Arginine sets the character of this site. Several arginines lie on neighbouring strands of the target, the NIL domain-containing protein from Chloroflexota, and the binder, a nanobody, meets them largely with acidic side chains. Every structure and outcome below came from computation; none has been checked at the bench.

Target sequence: MFAKTVKEQILRIRVPGDIPYETLFDQIFSKYLLRANLIAVESVQAGTLTELLYGIEFKRGVTPQDFLQELRKLNDNNKIALVRGYHEVDL
Starting binder sequence: DVQLVESGGGLVNPGGSLRLSCAASGRTVGSYGMGWFRQAPGKEREFVVAINRRGNTADAVSLEGRFTISRDNAKNTVYLQINSLRPEDTAVYYCASDGSGSSELLYFDDEYDYWGQGTLVTVSS

Co-folded model of the target and the binder:
Amino acid sequence: MFAKTVKEQILRIRVPGDIPYETLFDQIFSKYLLRANLIAVESVQAGTLTELLYGIEFKRGVTPQDFLQELRKLNDNNKIALVRGYHEVDL
Amino acid sequence: DVQLVESGGGLVNPGGSLRLSCAASGRTVGSYGMGWFRQAPGKEREFVVAINRRGNTADAVSLEGRFTISRDNAKNTVYLQINSLRPEDTAVYYCASDGSGSSELLYFDDEYDYWGQGTLVTVSS
């Protein structure tokens, strides 16, 4: 029997490539998240966008939809994905 | 040529369950990233679930775990299980496959090169 374990929540978000991203989301992250860890930064679409990958943990009682709405105000309506990753665990 | 054909859509009651199928030809589903997306009327196409060639999966957090991807390599078919159906799940559901066989999970529609025509799921209100 295979059991899938929820390991982490991942935020993948694109922003314009010419804006400083390092503190862009700090206020939103502090409002909604217990933790945010920047895993990767990539230049995509020939440098017009920066793509950020975060591992995140939500505070109790917050609504992920409200979080996404706040992020959309800052990422110039570029793509966002908030996903839950699973690894197969078999023992 | 790669072809993806979704089936299993239809009218369902709230609280019900539904399994969609995506039959593939022109490639083996186990060797590529596969995903499900949906598009409700008047809305952008949104990510639902994905599986990579290693069998790792991901789902959109906003869907609250109600959507599960699986595959059957012998039938060369990918499935979407939808539980606890709600009226807001009404949408056309699309199966997609990446073009490069990446081992990464892919969450954005512009990362998928092959798309089915979609199957309509309507949840009565």

Residues are numbered sequentially along each chain. In the starting model, binder D59 in CDR2 paired with target R84 through both charge and backbone, and framework V61 lay beside it against target L82, V83 and R84. In CDR3, F108 covered target R12, R14, K79, I80 and A81. Next to it, D109 faced K79, D110 faced R14 and E111 faced R12, each a salt bridge. Each step below tried one or more swaps on the running best, which at first was this starting design.

## Step 1: A58→D

A58, in CDR2, was a small side chain resting on target V83. The swap put an acid there.

The A58→D variant was predicted to bind the target about as well as the running best, so the starting design stayed. D58 kept V83, reached G85, and hydrogen-bonded to the backbone of R84 and G85. V61 lost P64 and Y107 lost A81, which may have offset the gain.

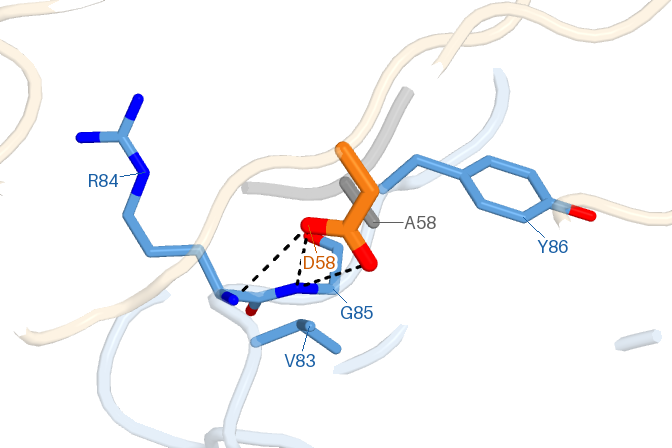
A58→D in close-up, with the old side chain gray, the new one orange, and target residues V83, R84, G85 and Y86 blue. Here and below, any dashes link polar atoms that lie close in one sampled model; only those that persist from model to model count as bonds in the text.

## Step 2: G33→A, A58→D, G99→R

The same A58 swap returned with two others. Neither G33 in CDR1 nor G99 in CDR3 had a steady contact with the target.

With the three swaps in place, predicted binding was about the same as for the running best, which was kept. D58 made the same new contacts as before, while A33 and R99 made no steady ones. The added positive charge of R99 apparently found no partner.

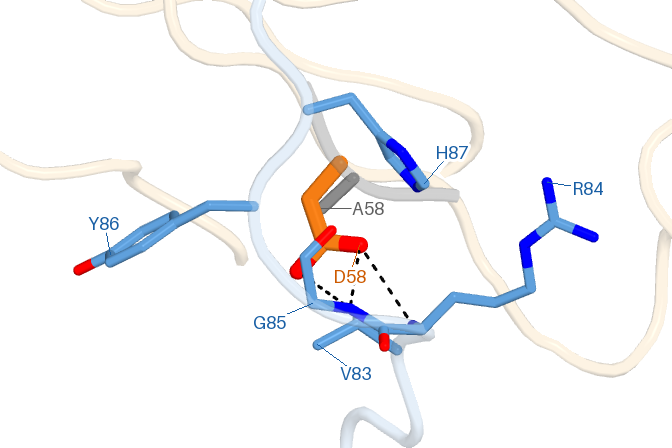
A58→D in close-up, with target residues V83, R84, G85, Y86 and H87.

## Step 3: A58→G, L105→S

This step trimmed two side chains. A58 rested on V83, and L105, in CDR3, only grazed target R12.

A58→G and L105→S left the binder's modelled hold on the target looser than the running best's, and neither was carried forward. G58 had only slight contact with R84 and H87, S105 sat against R12, and E111 exchanged its salt bridge with R12 for one with R14. Lost nonpolar surface is a plausible cause, though the two swaps cannot be separated.

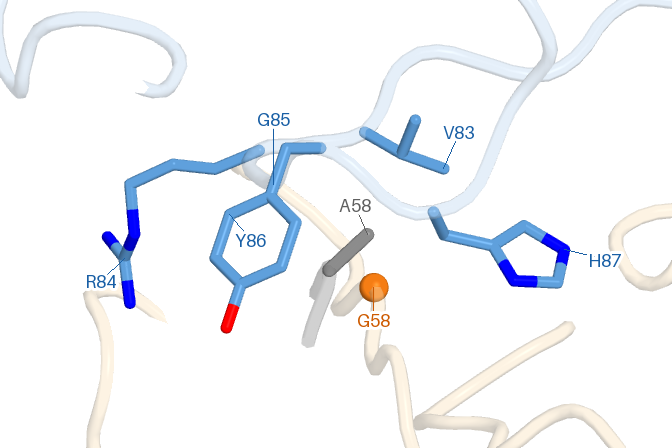
A58→G in close-up, with target residues V83, R84, G85, Y86 and H87.

## Step 4: G55→L, N56→I, D59→N

All three positions are in CDR2. G55 had no steady contact, N56 made slight contact with target E88, and D59 held R84 by salt bridge and backbone while also touching Y86.

This variant was predicted to bind the target worse than the running best, and the starting design stayed. N59 kept only the backbone hydrogen bond with R84. L55 gained nothing steady, and I56 merely brushed H87. Asparagine has no charge to offer an arginine, which probably contributed, but the swaps came together.

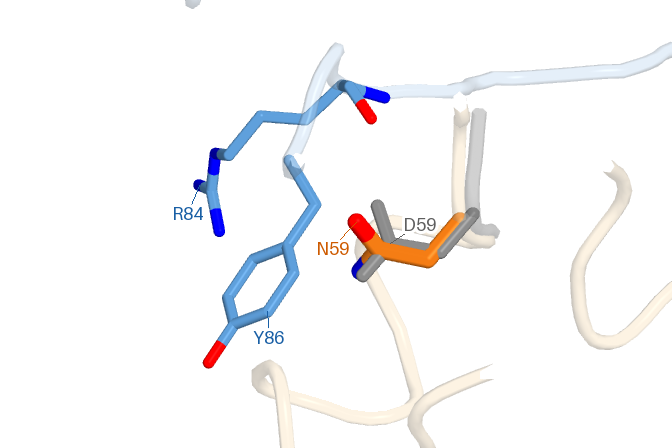
D59→N in close-up, with target residues R84 and Y86.

## Step 5: L106→I, D110→S

L106, in CDR3, lightly touched R12. D110 carried more: a salt bridge with R14, a hydrogen bond to Q45 and packing against K79.

With both swaps in place, predicted binding was far weaker than for the running best, and they were dropped. The model gave no trustworthy placement, so no new contacts can be read. Serine cannot replace the negative charge facing R14, a likely factor, though L106→I may have mattered too.

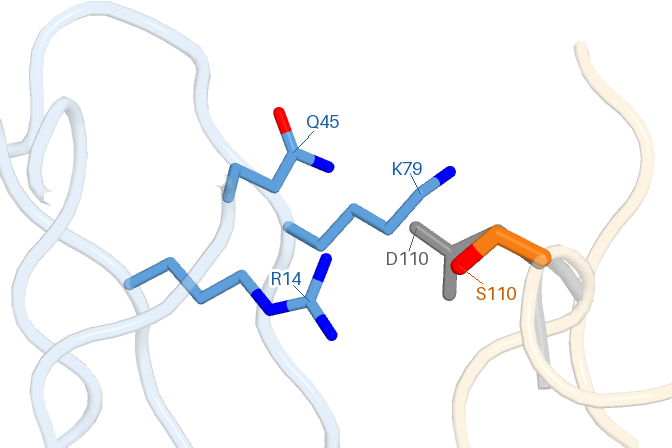
D110→S laid onto the earlier design's pose, with target residues R14, Q45 and K79.

## Step 6: F108→D, D110→Y

Here an aromatic became an acid and an acid became an aromatic. F108 covered R12, R14, K79, I80 and A81; D110 bonded with R14 and Q45 and lay against K79.

F108→D and D110→Y left the computed hold on the target much looser than before, so the running best did not change. Again the binder could not be placed with confidence. The pair removed both a broad nonpolar surface and a charge partner for R14, and their shares are unknown.

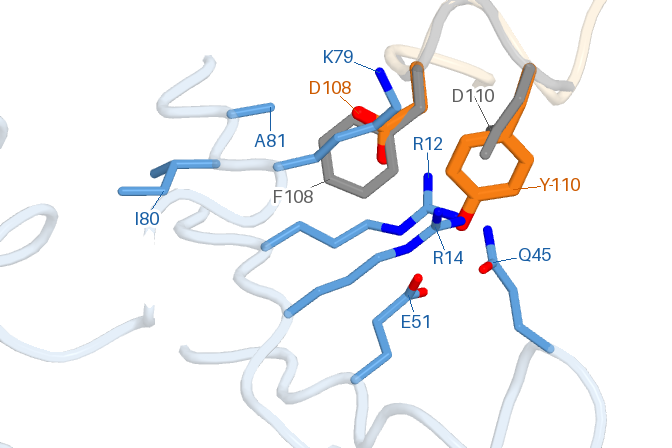
F108→D and D110→Y laid onto the earlier design's pose, with target residues R12, R14, Q45, E51, K79, I80 and A81.

## Step 7: G33→A, E104→R

Neither G33 in CDR1 nor E104 in CDR3 had a steady contact. The second swap reversed a charge.

The variant was predicted to bind the target better than the running best, and both swaps were carried forward. R104 came lightly against target E42, D59 added a salt bridge with K7, and V61 lost Q9. Opposite charge near E42 may have helped, but such slight contact explains little, and the swaps were not tested apart.

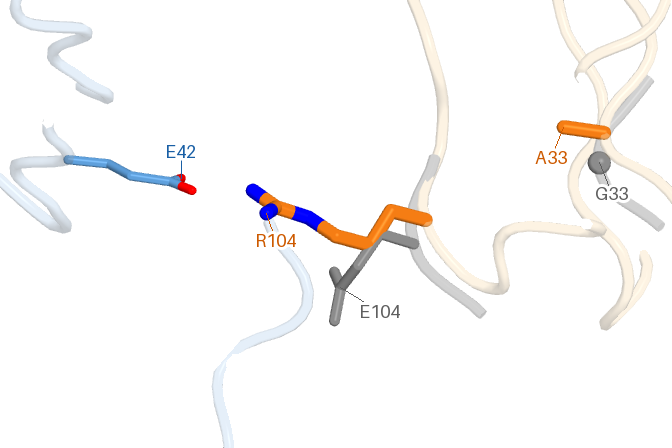
E104→R and G33→A in close-up, with target residue E42.

## Step 8: F108→E

This single swap replaced the aromatic that packed on R12, R14, K79, I80 and A81 with an acid.

With F108→E in place, predicted binding was far weaker than for the running best, which stood. No reliable pose emerged. Although basic residues lie nearby, glutamate's charge evidently did not make up for the lost aromatic surface over I80 and A81.

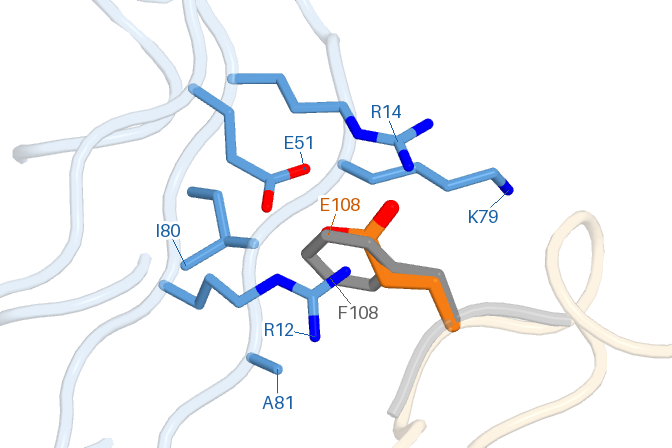
F108→E laid onto the earlier design's pose, with target residues R12, R14, E51, K79, I80 and A81.

## Step 9: R104→M, D109→N

R104 touched E42 only lightly, while D109 held K79 through a salt bridge.

R104→M and D109→N left the binder's predicted grip far looser than the running best's, and both were discarded. With no dependable pose, new contacts are unknown. Both swaps erased a charge; losing the one opposite K79 seems the likelier cost, but this step cannot prove it.

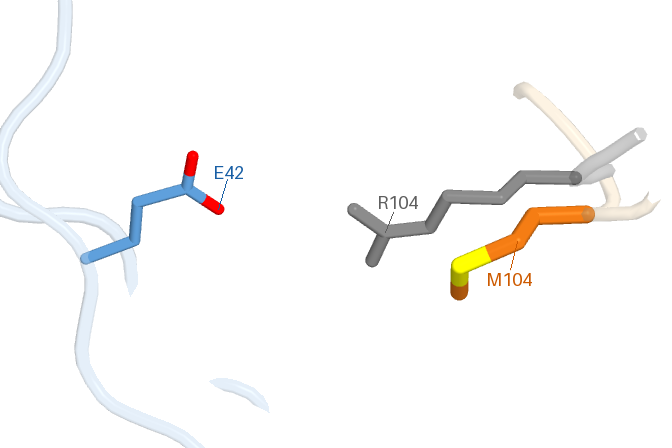
R104→M in close-up, with target residue E42.

## Step 10: D59→W, F108→Y, D109→N

D59 now bridged both K7 and R84, with a backbone hydrogen bond to R84 as well. F108 covered its usual strand patch, and D109 paired with K79.

This variant was predicted to bind the target far worse than the running best, so nothing was kept. The model offered no settled pose. Two acids facing basic residues had gone, a probable cause; whether tyrosine at 108 is tolerable remains open.

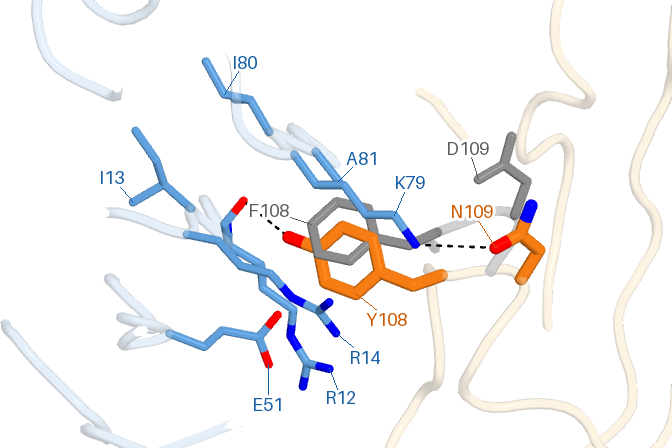
F108→Y and D109→N in close-up, with target residues R12, I13, R14, E51, K79, I80 and A81.

## Step 11: A58→Q, D59→F

A58 now only skimmed R84 and G85. Its neighbour D59 still bridged K7 and R84.

With these swaps in place, modelled binding was far weaker than for the running best, and they went no further. The pose was too uncertain to interpret. Phenylalanine cannot supply D59's charge, which probably hurt, although Q58 shares the blame in principle.

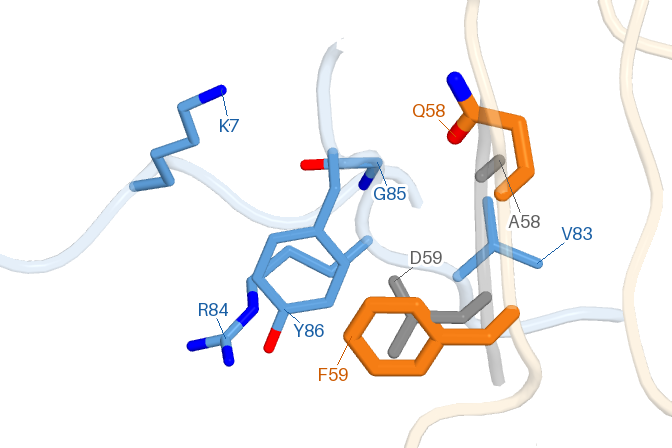
D59→F and A58→Q in close-up, with target residues K7, V83, R84, G85 and Y86.

## Step 12: Y107→L

Y107, in CDR3, packed on R12, A81 and V83. The swap exchanged its aromatic ring for a smaller nonpolar side chain.

Y107→L left the computed hold on the target tighter than the running best's, and it was carried forward. L107 touched the same three residues. The visible gains were in CDR2: N52 hydrogen-bonded to target D90, R54 formed a salt bridge with D90, and N56 packed on H87. D59 lost K7. The new contacts at D90 may account for the improvement.

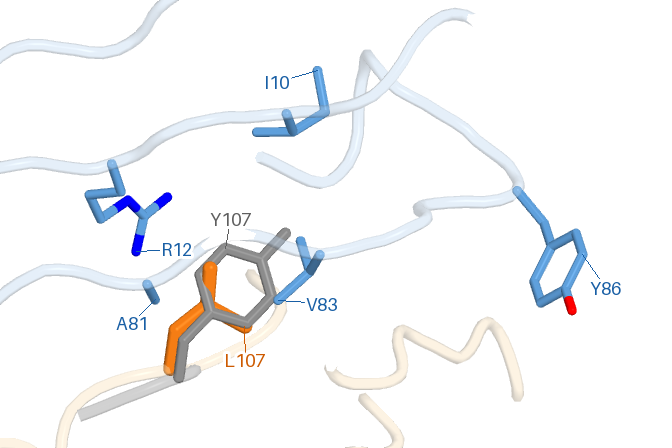
Y107→L in close-up, with target residues I10, R12, A81, V83 and Y86.

## Step 13: G99→K, S100→G, S102→A

These three CDR3 positions had no steady contact with the target.

The variant was predicted to bind the target better than the running best, and all three swaps were kept. None of the new residues gained a steady contact, and R104 lost a hydrogen bond to the backbone of L91. The contacts do not explain this result.

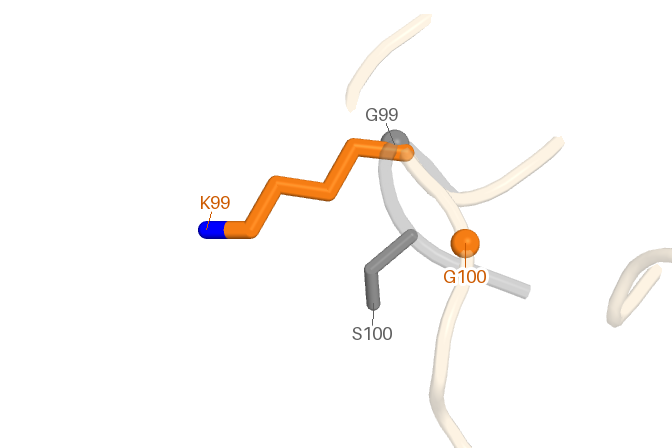
G99→K and S100→G in close-up, with no target residue near enough to be drawn.

## Step 14: R104→G, L107→S

By now R104 bridged E42 and E51 and packed on R12, D90 and L91, but it also sat near the like charge of R12. L107 packed on R12, A81 and V83.

With both swaps in place, predicted binding was stronger than for the running best, and both were carried forward. G104 touched nothing steadily, S107 hydrogen-bonded to R12 and Y86, and L105 now packed on R12 and L53. A58 moved from V83 to Y86. Relief of the repulsion at R12 may have outweighed the lost salt bridges, though the swaps were not separated.

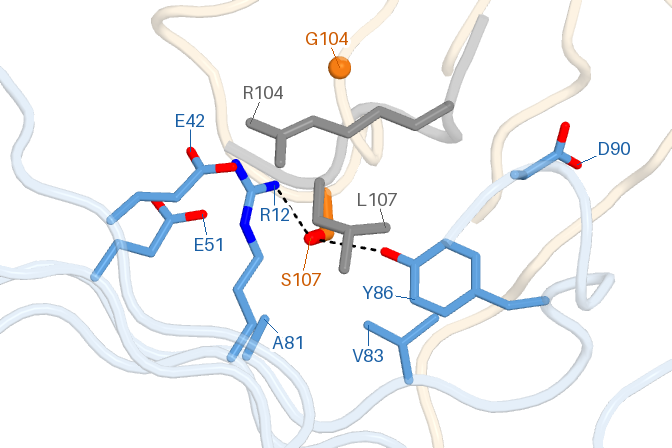
L107→S and R104→G in close-up, with target residues R12, E42, E51, A81, V83, Y86 and D90.

## Step 15: T57→S, D59→I

T57 lightly touched G85 and Y86. D59 packed on R84 and held it by salt bridge and backbone.

T57→S and D59→I left the predicted hold far looser than the running best's, which was retained. I59 kept the backbone bond and packing, and binder E64 formed a salt bridge with R84 instead. However, N52 and R54 both lost D90, and N56 lost H87. Those losses may explain the drop better than R84 does.

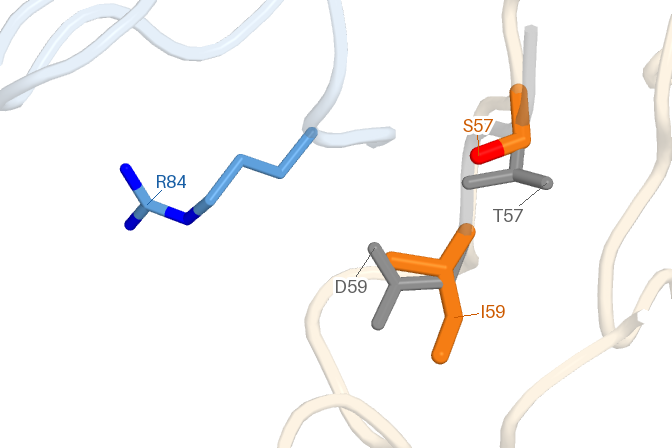
D59→I and T57→S in close-up, with target residue R84.

## Step 16: R54→H

R54, in CDR2, formed a salt bridge with D90. This swap stood alone.

The R54→H variant was predicted to bind the target far worse than the running best, so R54 stayed. H54 had no steady contact, and N52 lost its hydrogen bond to D90 as well. Histidine is shorter and usually mostly uncharged, making it a poor likely substitute opposite an acid.

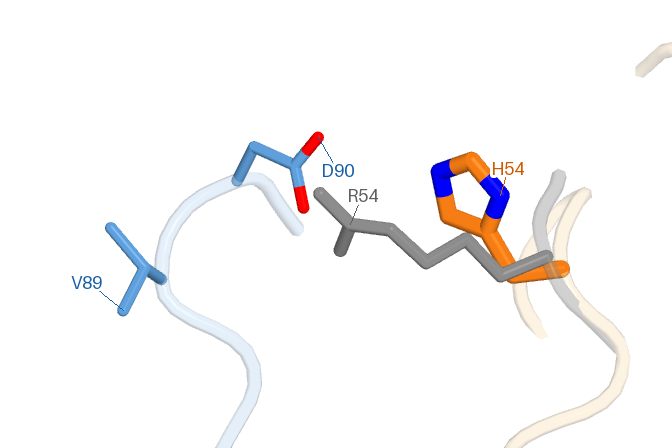
R54→H in close-up, with target residues V89 and D90.

## Step 17: R54→L, A58→D, L105→I

R54 bridged D90, A58 packed on Y86, and L105 packed on R12, L53 and Y86, with its backbone bonded to Y86.

With the three swaps in place, modelled binding was far weaker than for the running best, and none was kept. L54 only grazed E88, and D58 moved to G85. I105 packed on I10, R12 and V83, its backbone bond shifting to R12. N52 lost D90 and S107 lost Y86. Leucine's lack of charge opposite D90 probably contributed.

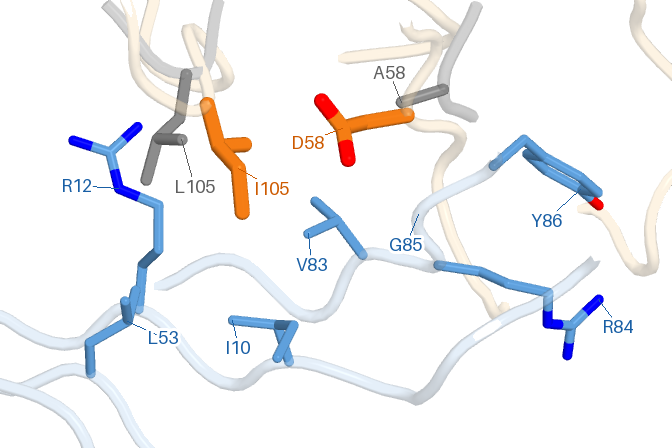
L105→I and A58→D in close-up, with target residues I10, R12, L53, V83, R84, G85 and Y86.

## Step 18: R54→V, D110→P

R54 still bridged D90, and D110 bridged R14 while packing on K79.

R54→V and D110→P left the binder's computed hold far looser than the running best's, and both were rejected. No firm pose was available. Each swap removed a charge facing its opposite, a likely but undivided cause.

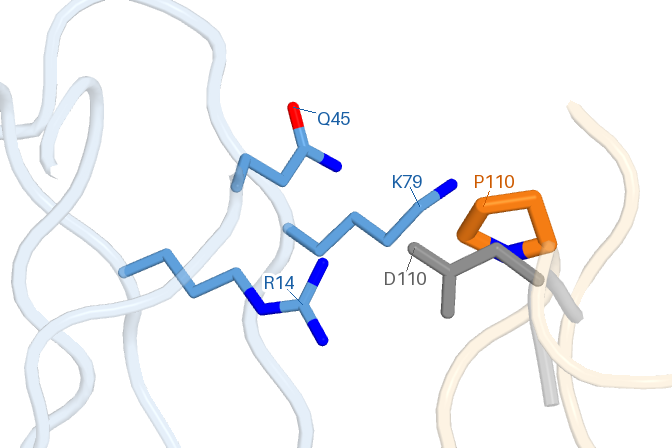
D110→P laid onto the earlier design's pose, with target residues R14, Q45 and K79.

## The best design

The overall best was the design from step 14, predicted to bind far better than the start. It carried G33→A, G99→K, S100→G and S102→A, with glycine at 104 and serine at 107.

Final binder sequence: DVQLVESGGGLVNPGGSLRLSCAASGRTVGSYAMGWFRQAPGKEREFVVAINRRGNTADAVSLEGRFTISRDNAKNTVYLQINSLRPEDTAVYYCASDKGGASGLLSFDDEYDYWGQGTLVTVSS

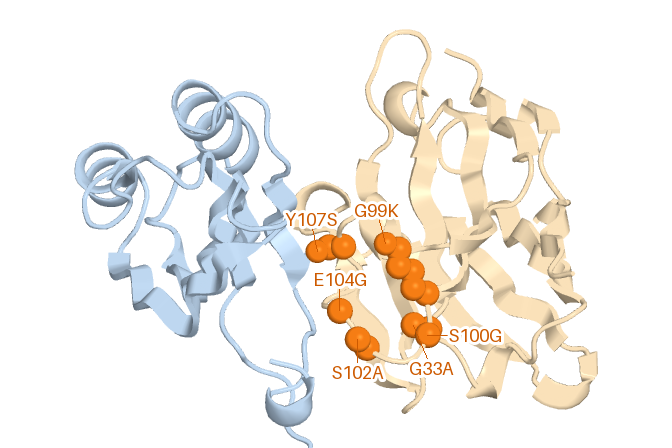
The whole final complex, with the target pale blue, the binder pale orange, and side chains that differ from the start as orange spheres.

## What this target wants from a binder

The predictions favor acids opposite the target's basic residues. Binder D59 serves R84, D109 serves K79, D110 serves R14 and E111 serves R12. Every swap tried at 59, 109 or 110 accompanied a weaker prediction, but always alongside other swaps, so the cost of each is unproven. E111 was never changed.

Position 108 favors a large aromatic over the strand patch. Glutamate alone was predicted to be far worse, and aspartate fared no better in company. Tyrosine was never tested alone.

At 54, the predictions favor arginine facing D90. Histidine alone was far worse, and leucine and valine also failed in combinations. N52 supports the same contact.

Position 58 seems to favor a small side chain: aspartate alone changed little, while glycine and glutamine appeared only in weaker combinations. L105 is best left as leucine for now, since serine and isoleucine both came with losses. V61 and F47, never varied, supply nonpolar contact around V83.

Position 107 was more forgiving. Leucine alone improved on tyrosine, and serine did well alongside glycine at 104. At 104, arginine and then glycine each arrived in improved pairs, so no single side chain is clearly required. Above all, avoid stripping charge from the acids or R54, and avoid putting an acid at 108.